# A nanobody against the DNA polymerase beta-like region from Methanospirillum

The target is the DNA polymerase beta-like region from Methanospirillum, and the chain shown may be one domain of the protein.

Target sequence: MNRDQEGFSSDEKVIFNVIYSYASQIQEKYGEKIKRVILFGSWARGEGNSGSDVDLLVITSKLPIKSKIDIIGTACSFFTKTNVYLSIKVFSEDEFEQERDFSFIKTVIMEGKQIA

Starting nanobody (VHH, 125 residues): QVQLQESGGGTVQPGGSLKLSCSAAPEDTPSIVVMGWFRQAPGQEREFVAGIILAVGTTYYADSVKGRFTISRDNAMNAVYLQMNSVKAEDTAVYYCAAKLPGFVRIRSLKYDYWGQGTQVTVSS

Backbone model:
């Protein structure tokens, strides 16, 4: 894997650009209600490749269900434009804390990289 | 350091049109997430005009310019443009191009990472 001065391969640069573009779009729409965006899964472990989904956990304040669906659905327009599949899960802060000891959230805590 | 080069400023009559350009070096473009146009009139704070998320082309506008100004990008994403139509005296300002690298930011905020030197737009009767 070739890396530039910033430690990124060309595939990693594309993936992180898409991740930050997605984060910027949802933050502009929902503002302070977007608390954290966490990359997990193969890309967080350094094992990602062109066939890997990009796994993101979006942690929010309380939101209506329609807003959660919109946050997840925004990923569809990104796939159409970028050919990068963003797999989005949305948790409120309370849900994240309540599930802290469960296997999914423990995995995110252990391997996750905070993007925003 | 990303270097931004603005061009296209000048004098234009009320109701007229002007197109501003901002380019970044090709090696810098893959790092840039958002590009924006801001403006500053004498004695005023710098204010957001328009922004674009380069990867997907989503655009944002200040209410004061919506319907009159259009932000766009080239296909290679080496440059962004601000088409200014139906200009008003209130549009007189120094216009700044700005770039946001990866990081969590509101597109309308002033927290962009790199700024151009600015180009003067003067709307004179």

The site is mostly helical. In the starting design, CDR1 lies against target Asn17, Tyr20 and Ser21. CDR2 meets target Ser21, Gln25 and Glu28 and reaches across to Phe78 and Lys81, while CDR3 covers target Tyr20, Gln27, Glu28, Gly31 and the strand residue Ala116.

None of these nanobodies has been made or assayed, so all structures and binding effects are predictions. Each variant adds one mutation to the best design so far and is compared with it. Residues are numbered sequentially along each chain, without an antibody numbering scheme.

## The three loops on the helical face

Val34Phe puts an aromatic ring in CDR1, where the valine only grazes target Ser24. Computed binding goes down, so valine stays. The phenylalanine does rest against Ser24, but a small polar serine probably offers too little to repay the cost of fitting in a ring.

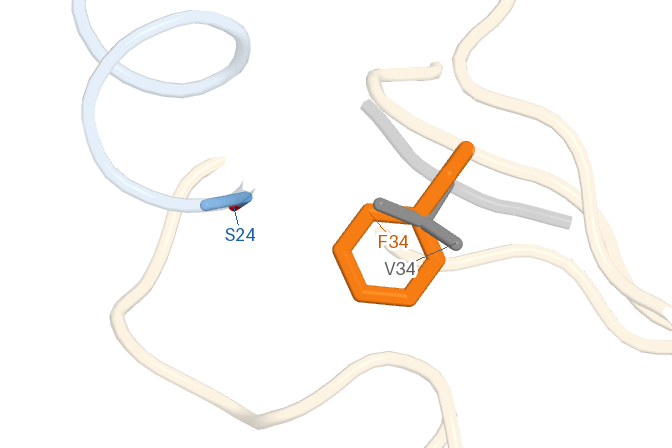
Binder mutation Val34Phe beside target Ser24, with the old side chain in gray, the new one in orange and the target in blue. Dashes in these pictures mark polar contacts in a single prediction; the text counts only contacts that most of the models share.

Val56Ile adds one carbon to a CDR2 side chain that sits against target Phe78 and Lys81. By the model, this variant is far less likely to bind, and it is dropped. No reliable pose emerges, so the cause is uncertain, though the space may fit nothing larger than valine.

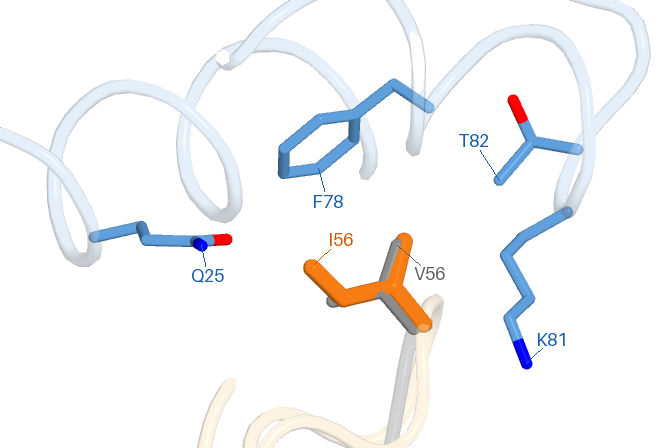
Binder mutation Val56Ile with target Gln25, Phe78, Lys81 and Thr82.

In CDR3, Val105Leu lengthens a residue that just brushes target Gln27. Predicted binding falls, and valine is kept. Leucine makes only glancing contact with target Ser24 and Gln27, which does not explain the loss.

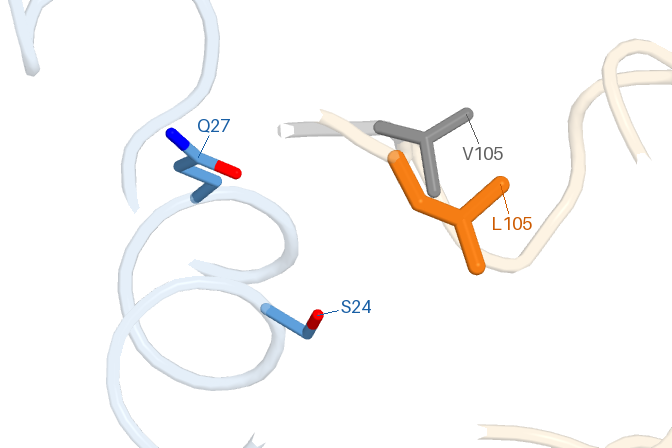
Binder mutation Val105Leu with target Ser24 and Gln27.

Arg106Asn replaces a long, positive CDR3 side chain, which lies against target Gly31, with a short neutral amide. Computed binding drops steeply, and arginine remains. The variant cannot be placed on the target with confidence. The lost charge may matter, since target Glu28 is nearby, and so may the lost reach.

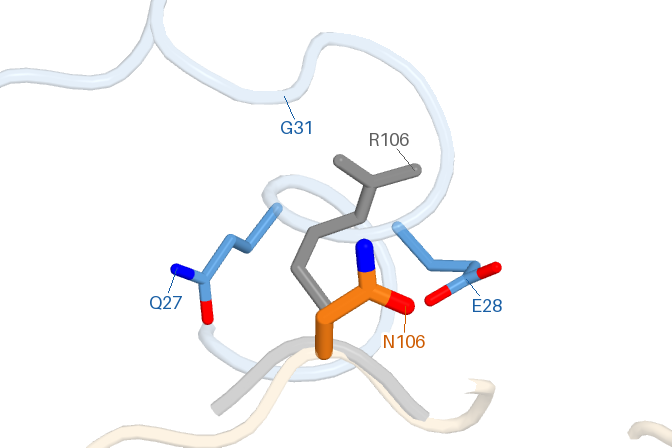
Binder mutation Arg106Asn, superimposed on the earlier design's pose, with target Gln27, Glu28 and Gly31.

Phe104Met exchanges the CDR3 ring that touches target Gln27 and Ala116 for a flexible hydrophobic chain. Computed binding is essentially unchanged, and the best design so far keeps phenylalanine. Methionine reaches the same target residues, which suggests that nonpolar bulk is enough here in the starting design.

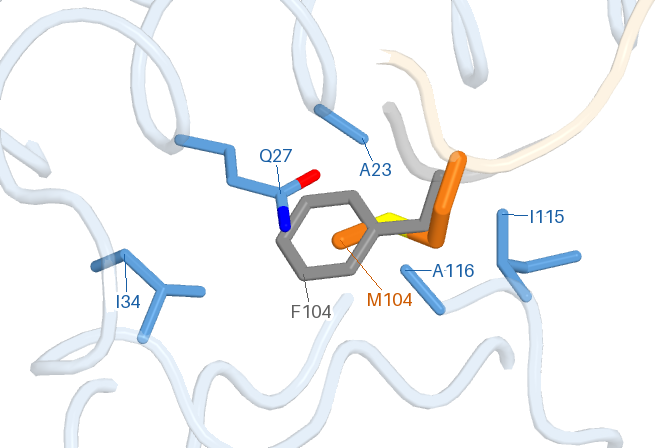
Binder mutation Phe104Met with target Ala23, Gln27, Ile34, Ile115 and Ala116.

## Around target Tyr20

Val33Ala trims the CDR1 residue that rests on target Tyr20 and Ser21. The model rates binding as much less likely, so the mutation is discarded. There is no dependable pose to inspect, but a lone methyl group probably cannot cover the surface that valine does.

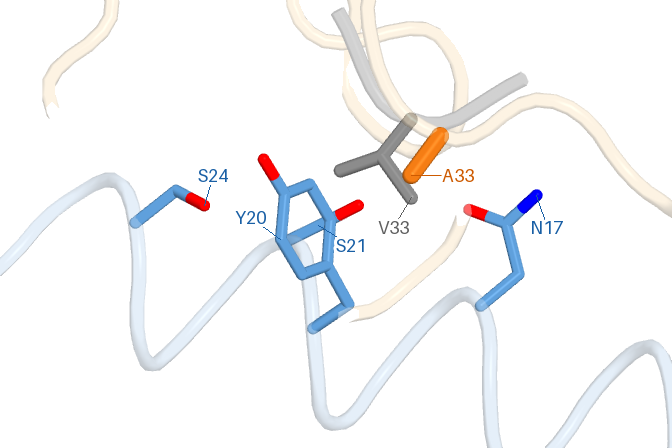
Binder mutation Val33Ala with target Asn17, Tyr20, Ser21 and Ser24.

Pro102Val changes a CDR3 residue that also contacts target Tyr20, replacing the backbone-locking ring with a branched side chain. Computed binding goes up, and the mutation is carried forward. Valine keeps the Tyr20 contact, while the rest of the loop adjusts: binder Phe104 now touches target Ser24, the backbone of binder Val105 hydrogen-bonds to that serine, and binder Arg106 leaves target Gly31. Removing the proline plausibly lets CDR3 settle more closely onto the helix.

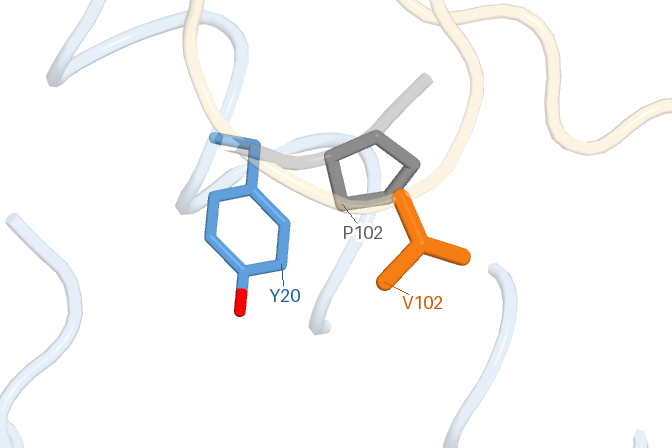
Binder mutation Pro102Val with target Tyr20.

Val33Leu enlarges the CDR1 valine, which in the best design so far touches target Asn17, Tyr20 and Ser21. The result is a large fall in predicted binding, and valine stays. The model finds no trustworthy pose. With both alanine and leucine disfavored, this position appears to need a close match in size and shape.

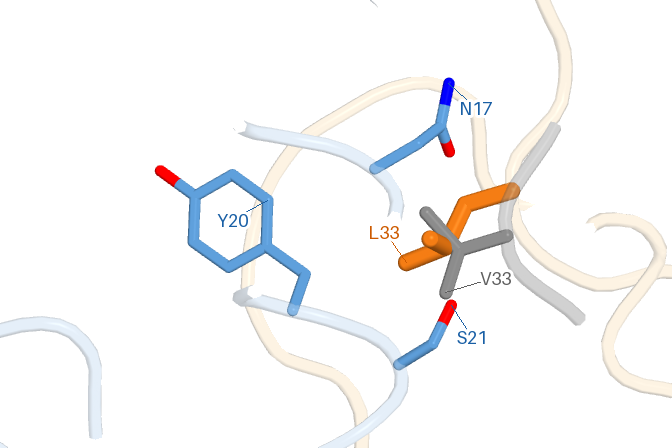
Binder mutation Val33Leu with target Asn17, Tyr20 and Ser21.

## The flanks of CDR2 and CDR1

Tyr60Phe removes the hydroxyl from a CDR2 ring that lies against target Glu28. Computed binding goes down sharply, so tyrosine is retained. Phenylalanine still meets Glu28, and the contacts leave the loss unexplained. A polar ring tip may simply suit this charged neighborhood better.

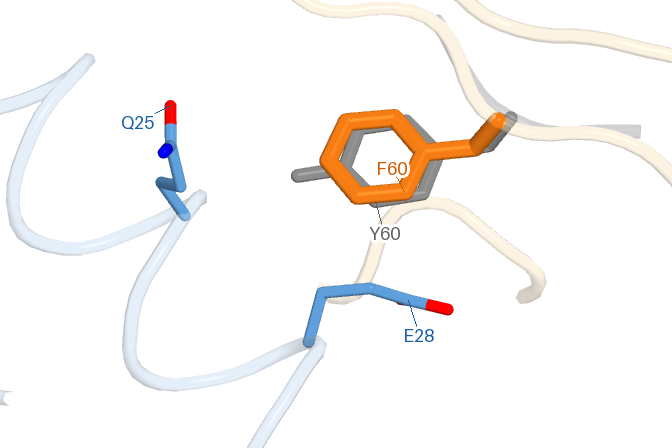
Binder mutation Tyr60Phe with target Gln25 and Glu28.

Thr29Ala shortens a CDR1 residue that has no lasting contact with the target. This variant is more likely to bind, by the model, and Ala29 joins Val102 in the best design so far. Alanine makes no steady contact either, so any effect is presumably indirect, perhaps through the shape of the loop.

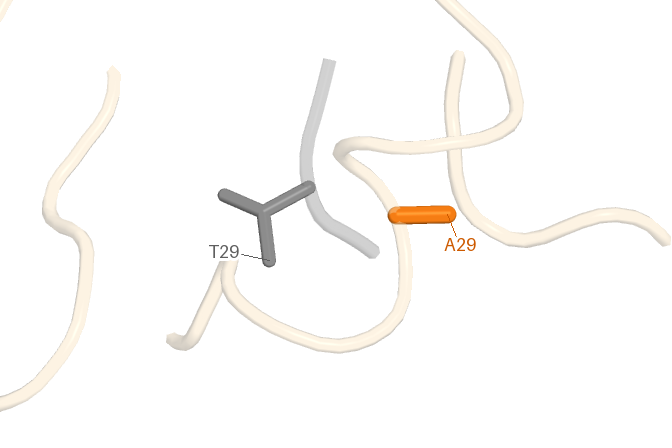
Binder mutation Thr29Ala, with the earlier binder superimposed on the new pose and no target residue near enough to draw.

## Around target Ser24

Val105Asp introduces a negative charge at the CDR3 position whose backbone hydrogen-bonds to target Ser24. Predicted binding falls a long way, and the mutation is not kept. No pose is reliable, but a carboxylate here could be repelled by target Glu28 or be costly to remove from water. Leucine also scores below valine, so shape probably counts as well as charge.

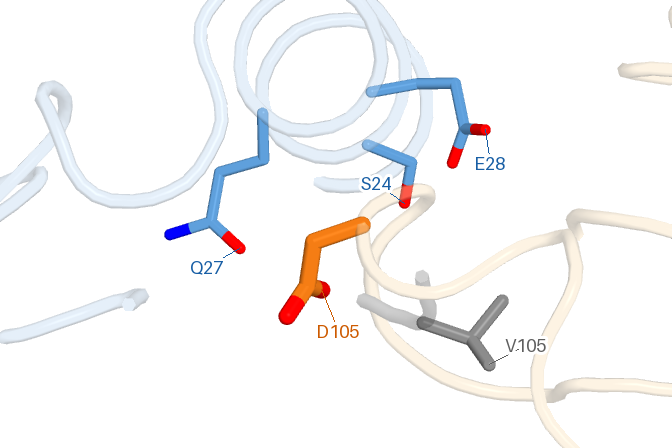
Binder mutation Val105Asp, superimposed on the earlier design's pose, with target Ser24, Gln27 and Glu28.

Ile53Leu moves the branch point of a CDR2 side chain that touches target Ser21 and Gln25. Computed binding rises, and Leu53 is carried forward with Ala29 and Val102. Leucine has the same partners and about the same volume as isoleucine. The gain may reflect a finer fit against the helix, though the contacts alone do not show it.

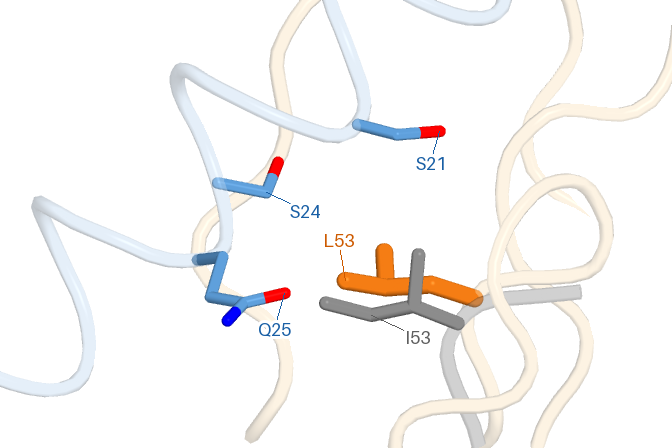
Binder mutation Ile53Leu with target Ser21, Ser24 and Gln25.

Ile107Tyr places a large aromatic group where the CDR3 isoleucine now rests on target Ser24. By the model, binding becomes far less likely, so isoleucine remains. The variant has no convincing pose, possibly because the ring is too bulky to sit between loop and helix.

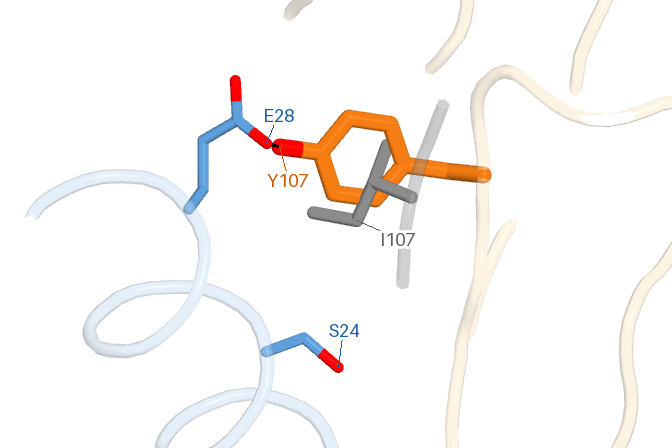
Binder mutation Ile107Tyr with target Ser24 and Glu28.

## CDR3 and the tip of CDR2

Phe104Ile alters a CDR3 ring that by now spans target Tyr20, Ala23, Ser24, Gln27 and Ala116. Computed binding declines, and phenylalanine stays. Isoleucine keeps most of these partners, trading target Gln27 for Ile115, and the backbone of binder Ile107 gains a hydrogen bond to target Glu28. However, binder Val33 loses target Asn17, binder Val102 loses target Phe8, and binder Val56 loses a backbone hydrogen bond to target Lys81. The shorter, branched side chain seems to change how all three loops sit.

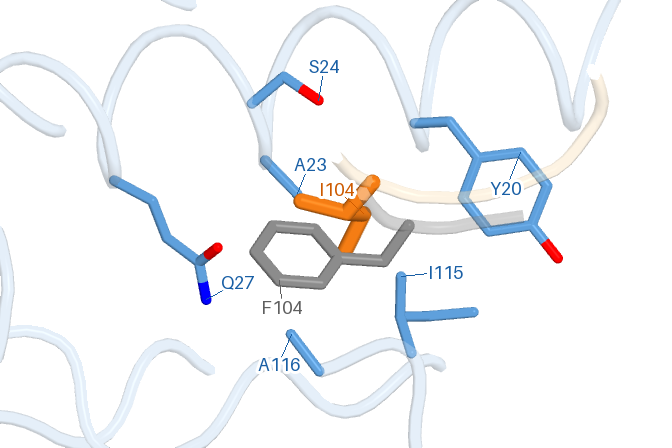
Binder mutation Phe104Ile with target Tyr20, Ala23, Ser24, Gln27, Ile115 and Ala116.

Val56Gln puts a longer, polar side chain at the CDR2 position that touches target Phe78 and Lys81 and makes that backbone hydrogen bond. The model predicts much weaker binding, and the variant is set aside. Glutamine still touches both residues, but the hydrogen bond is gone. Together with Val56Ile, this suggests that the loop needs a compact residue to approach closely.

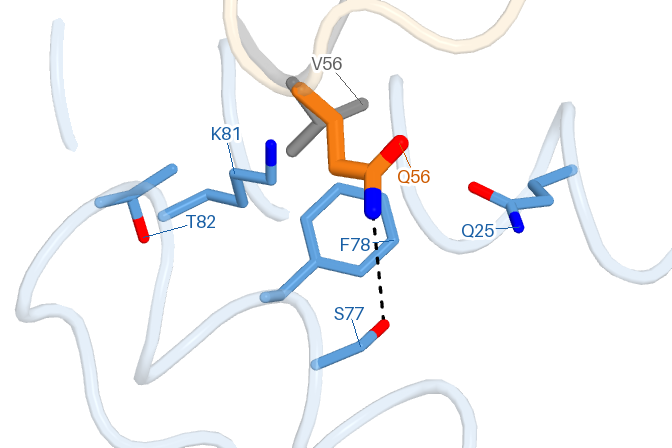
Binder mutation Val56Gln with target Gln25, Ser77, Phe78, Lys81 and Thr82.

Phe104Tyr adds a hydroxyl to the ring lying across target Tyr20, Ala23, Ser24, Gln27 and Ala116. Computed binding goes far down, so phenylalanine is again retained. Of those partners, tyrosine keeps only Gln27 and Ala116. Binder Arg106 also loses target Gln27, although binder Ile107 gains a backbone hydrogen bond to target Glu28. The hydroxyl probably fits poorly in this largely nonpolar patch, which would agree with the milder outcomes for methionine and isoleucine.

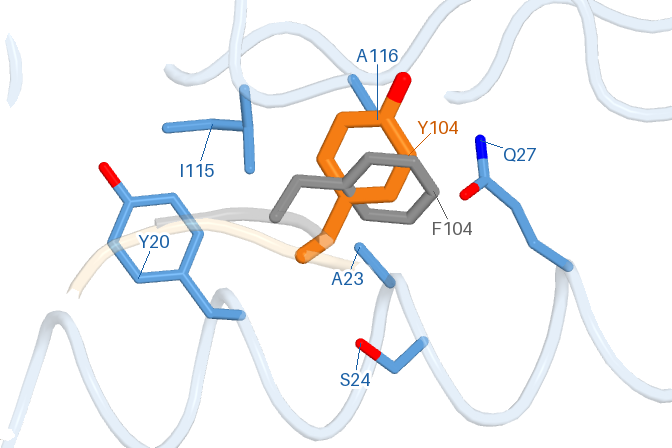
Binder mutation Phe104Tyr with target Tyr20, Ala23, Ser24, Gln27, Ile115 and Ala116.

Arg106Asp reverses the charge of a CDR3 residue that now lies against target Gln27. This variant is much less likely to bind, by the model, and arginine stays. The aspartate ends up close to target Glu28, and the nanobody shifts on the target. Repulsion is a likely contributor, but neutral asparagine also fares badly, so the arginine's own charge or length appears to matter.

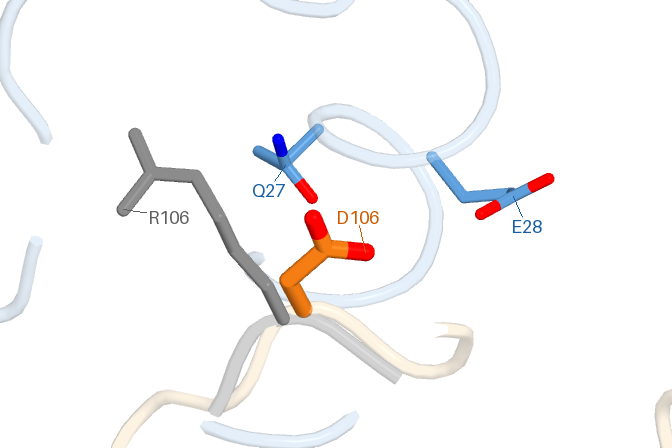
Binder mutation Arg106Asp with target Gln27 and Glu28.

Gly103Pro stiffens CDR3 at a residue that only skims target Tyr20. Predicted binding drops heavily, and glycine is kept. Proline touches Tyr20 just as lightly, but binder Val33 loses target Asn17, binder Val102 loses target Phe8, and binder Phe104 loses target Ala23. Glycine probably allows a backbone shape that positions its neighbors.

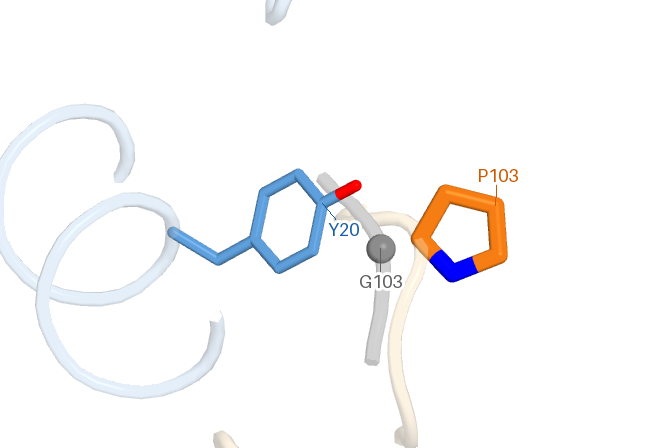
Binder mutation Gly103Pro with target Tyr20.

## The interface as a whole

The best design overall carries Thr29Ala, Ile53Leu and Pro102Val. Its computed binding is far above that of the starting nanobody, and its interface is predicted with confidence.

Final sequence: QVQLQESGGGTVQPGGSLKLSCSAAPEDAPSIVVMGWFRQAPGQEREFVAGILLAVGTTYYADSVKGRFTISRDNAMNAVYLQMNSVKAEDTAVYYCAAKLVGFVRIRSLKYDYWGQGTQVTVSS

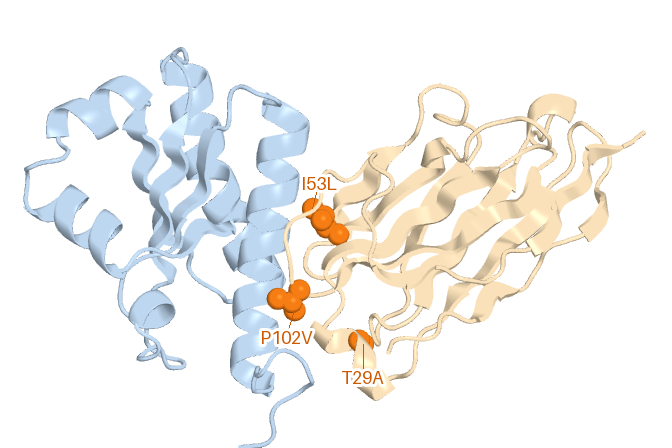
The final complex, with the target in pale blue, the binder in pale orange and the side chains that differ from the start as orange spheres.

The predictions favor closely fitted hydrophobic side chains along the target's helical face. Binder Val33 covers target Asn17, Tyr20 and Ser21, and binder Leu53 covers target Ser21 and Gln25. Binder Val102 meets the aromatic target residues Phe8, Phe16 and Tyr20, while binder Phe104 supplies a broad nonpolar surface between the helix and target Ala116. A compact binder Val56 suits target Phe78 and Lys81, and binder Ile107 suits target Ser24.

Polar contacts surround this core. Backbone hydrogen bonds join binder Pro30 and Ile32 to target Asn17, binder Val56 to target Lys81, and binder Val105 to target Ser24. Binder Thr58 hydrogen-bonds to target Gln25, and binder Arg108 forms a salt bridge with target Glu28, though no variant tests these two. Near that glutamate, the model prefers tyrosine at binder position 60 and arginine at 106. It also prefers binder Ala29 and Gly103, possibly for loop shape.

On the binder, the predictions argue against acidic residues at 105 or 106, proline at 102 or 103, a hydroxyl on the ring at 104, a change of size at 33, and extra bulk at 34, 56, 105 or 107.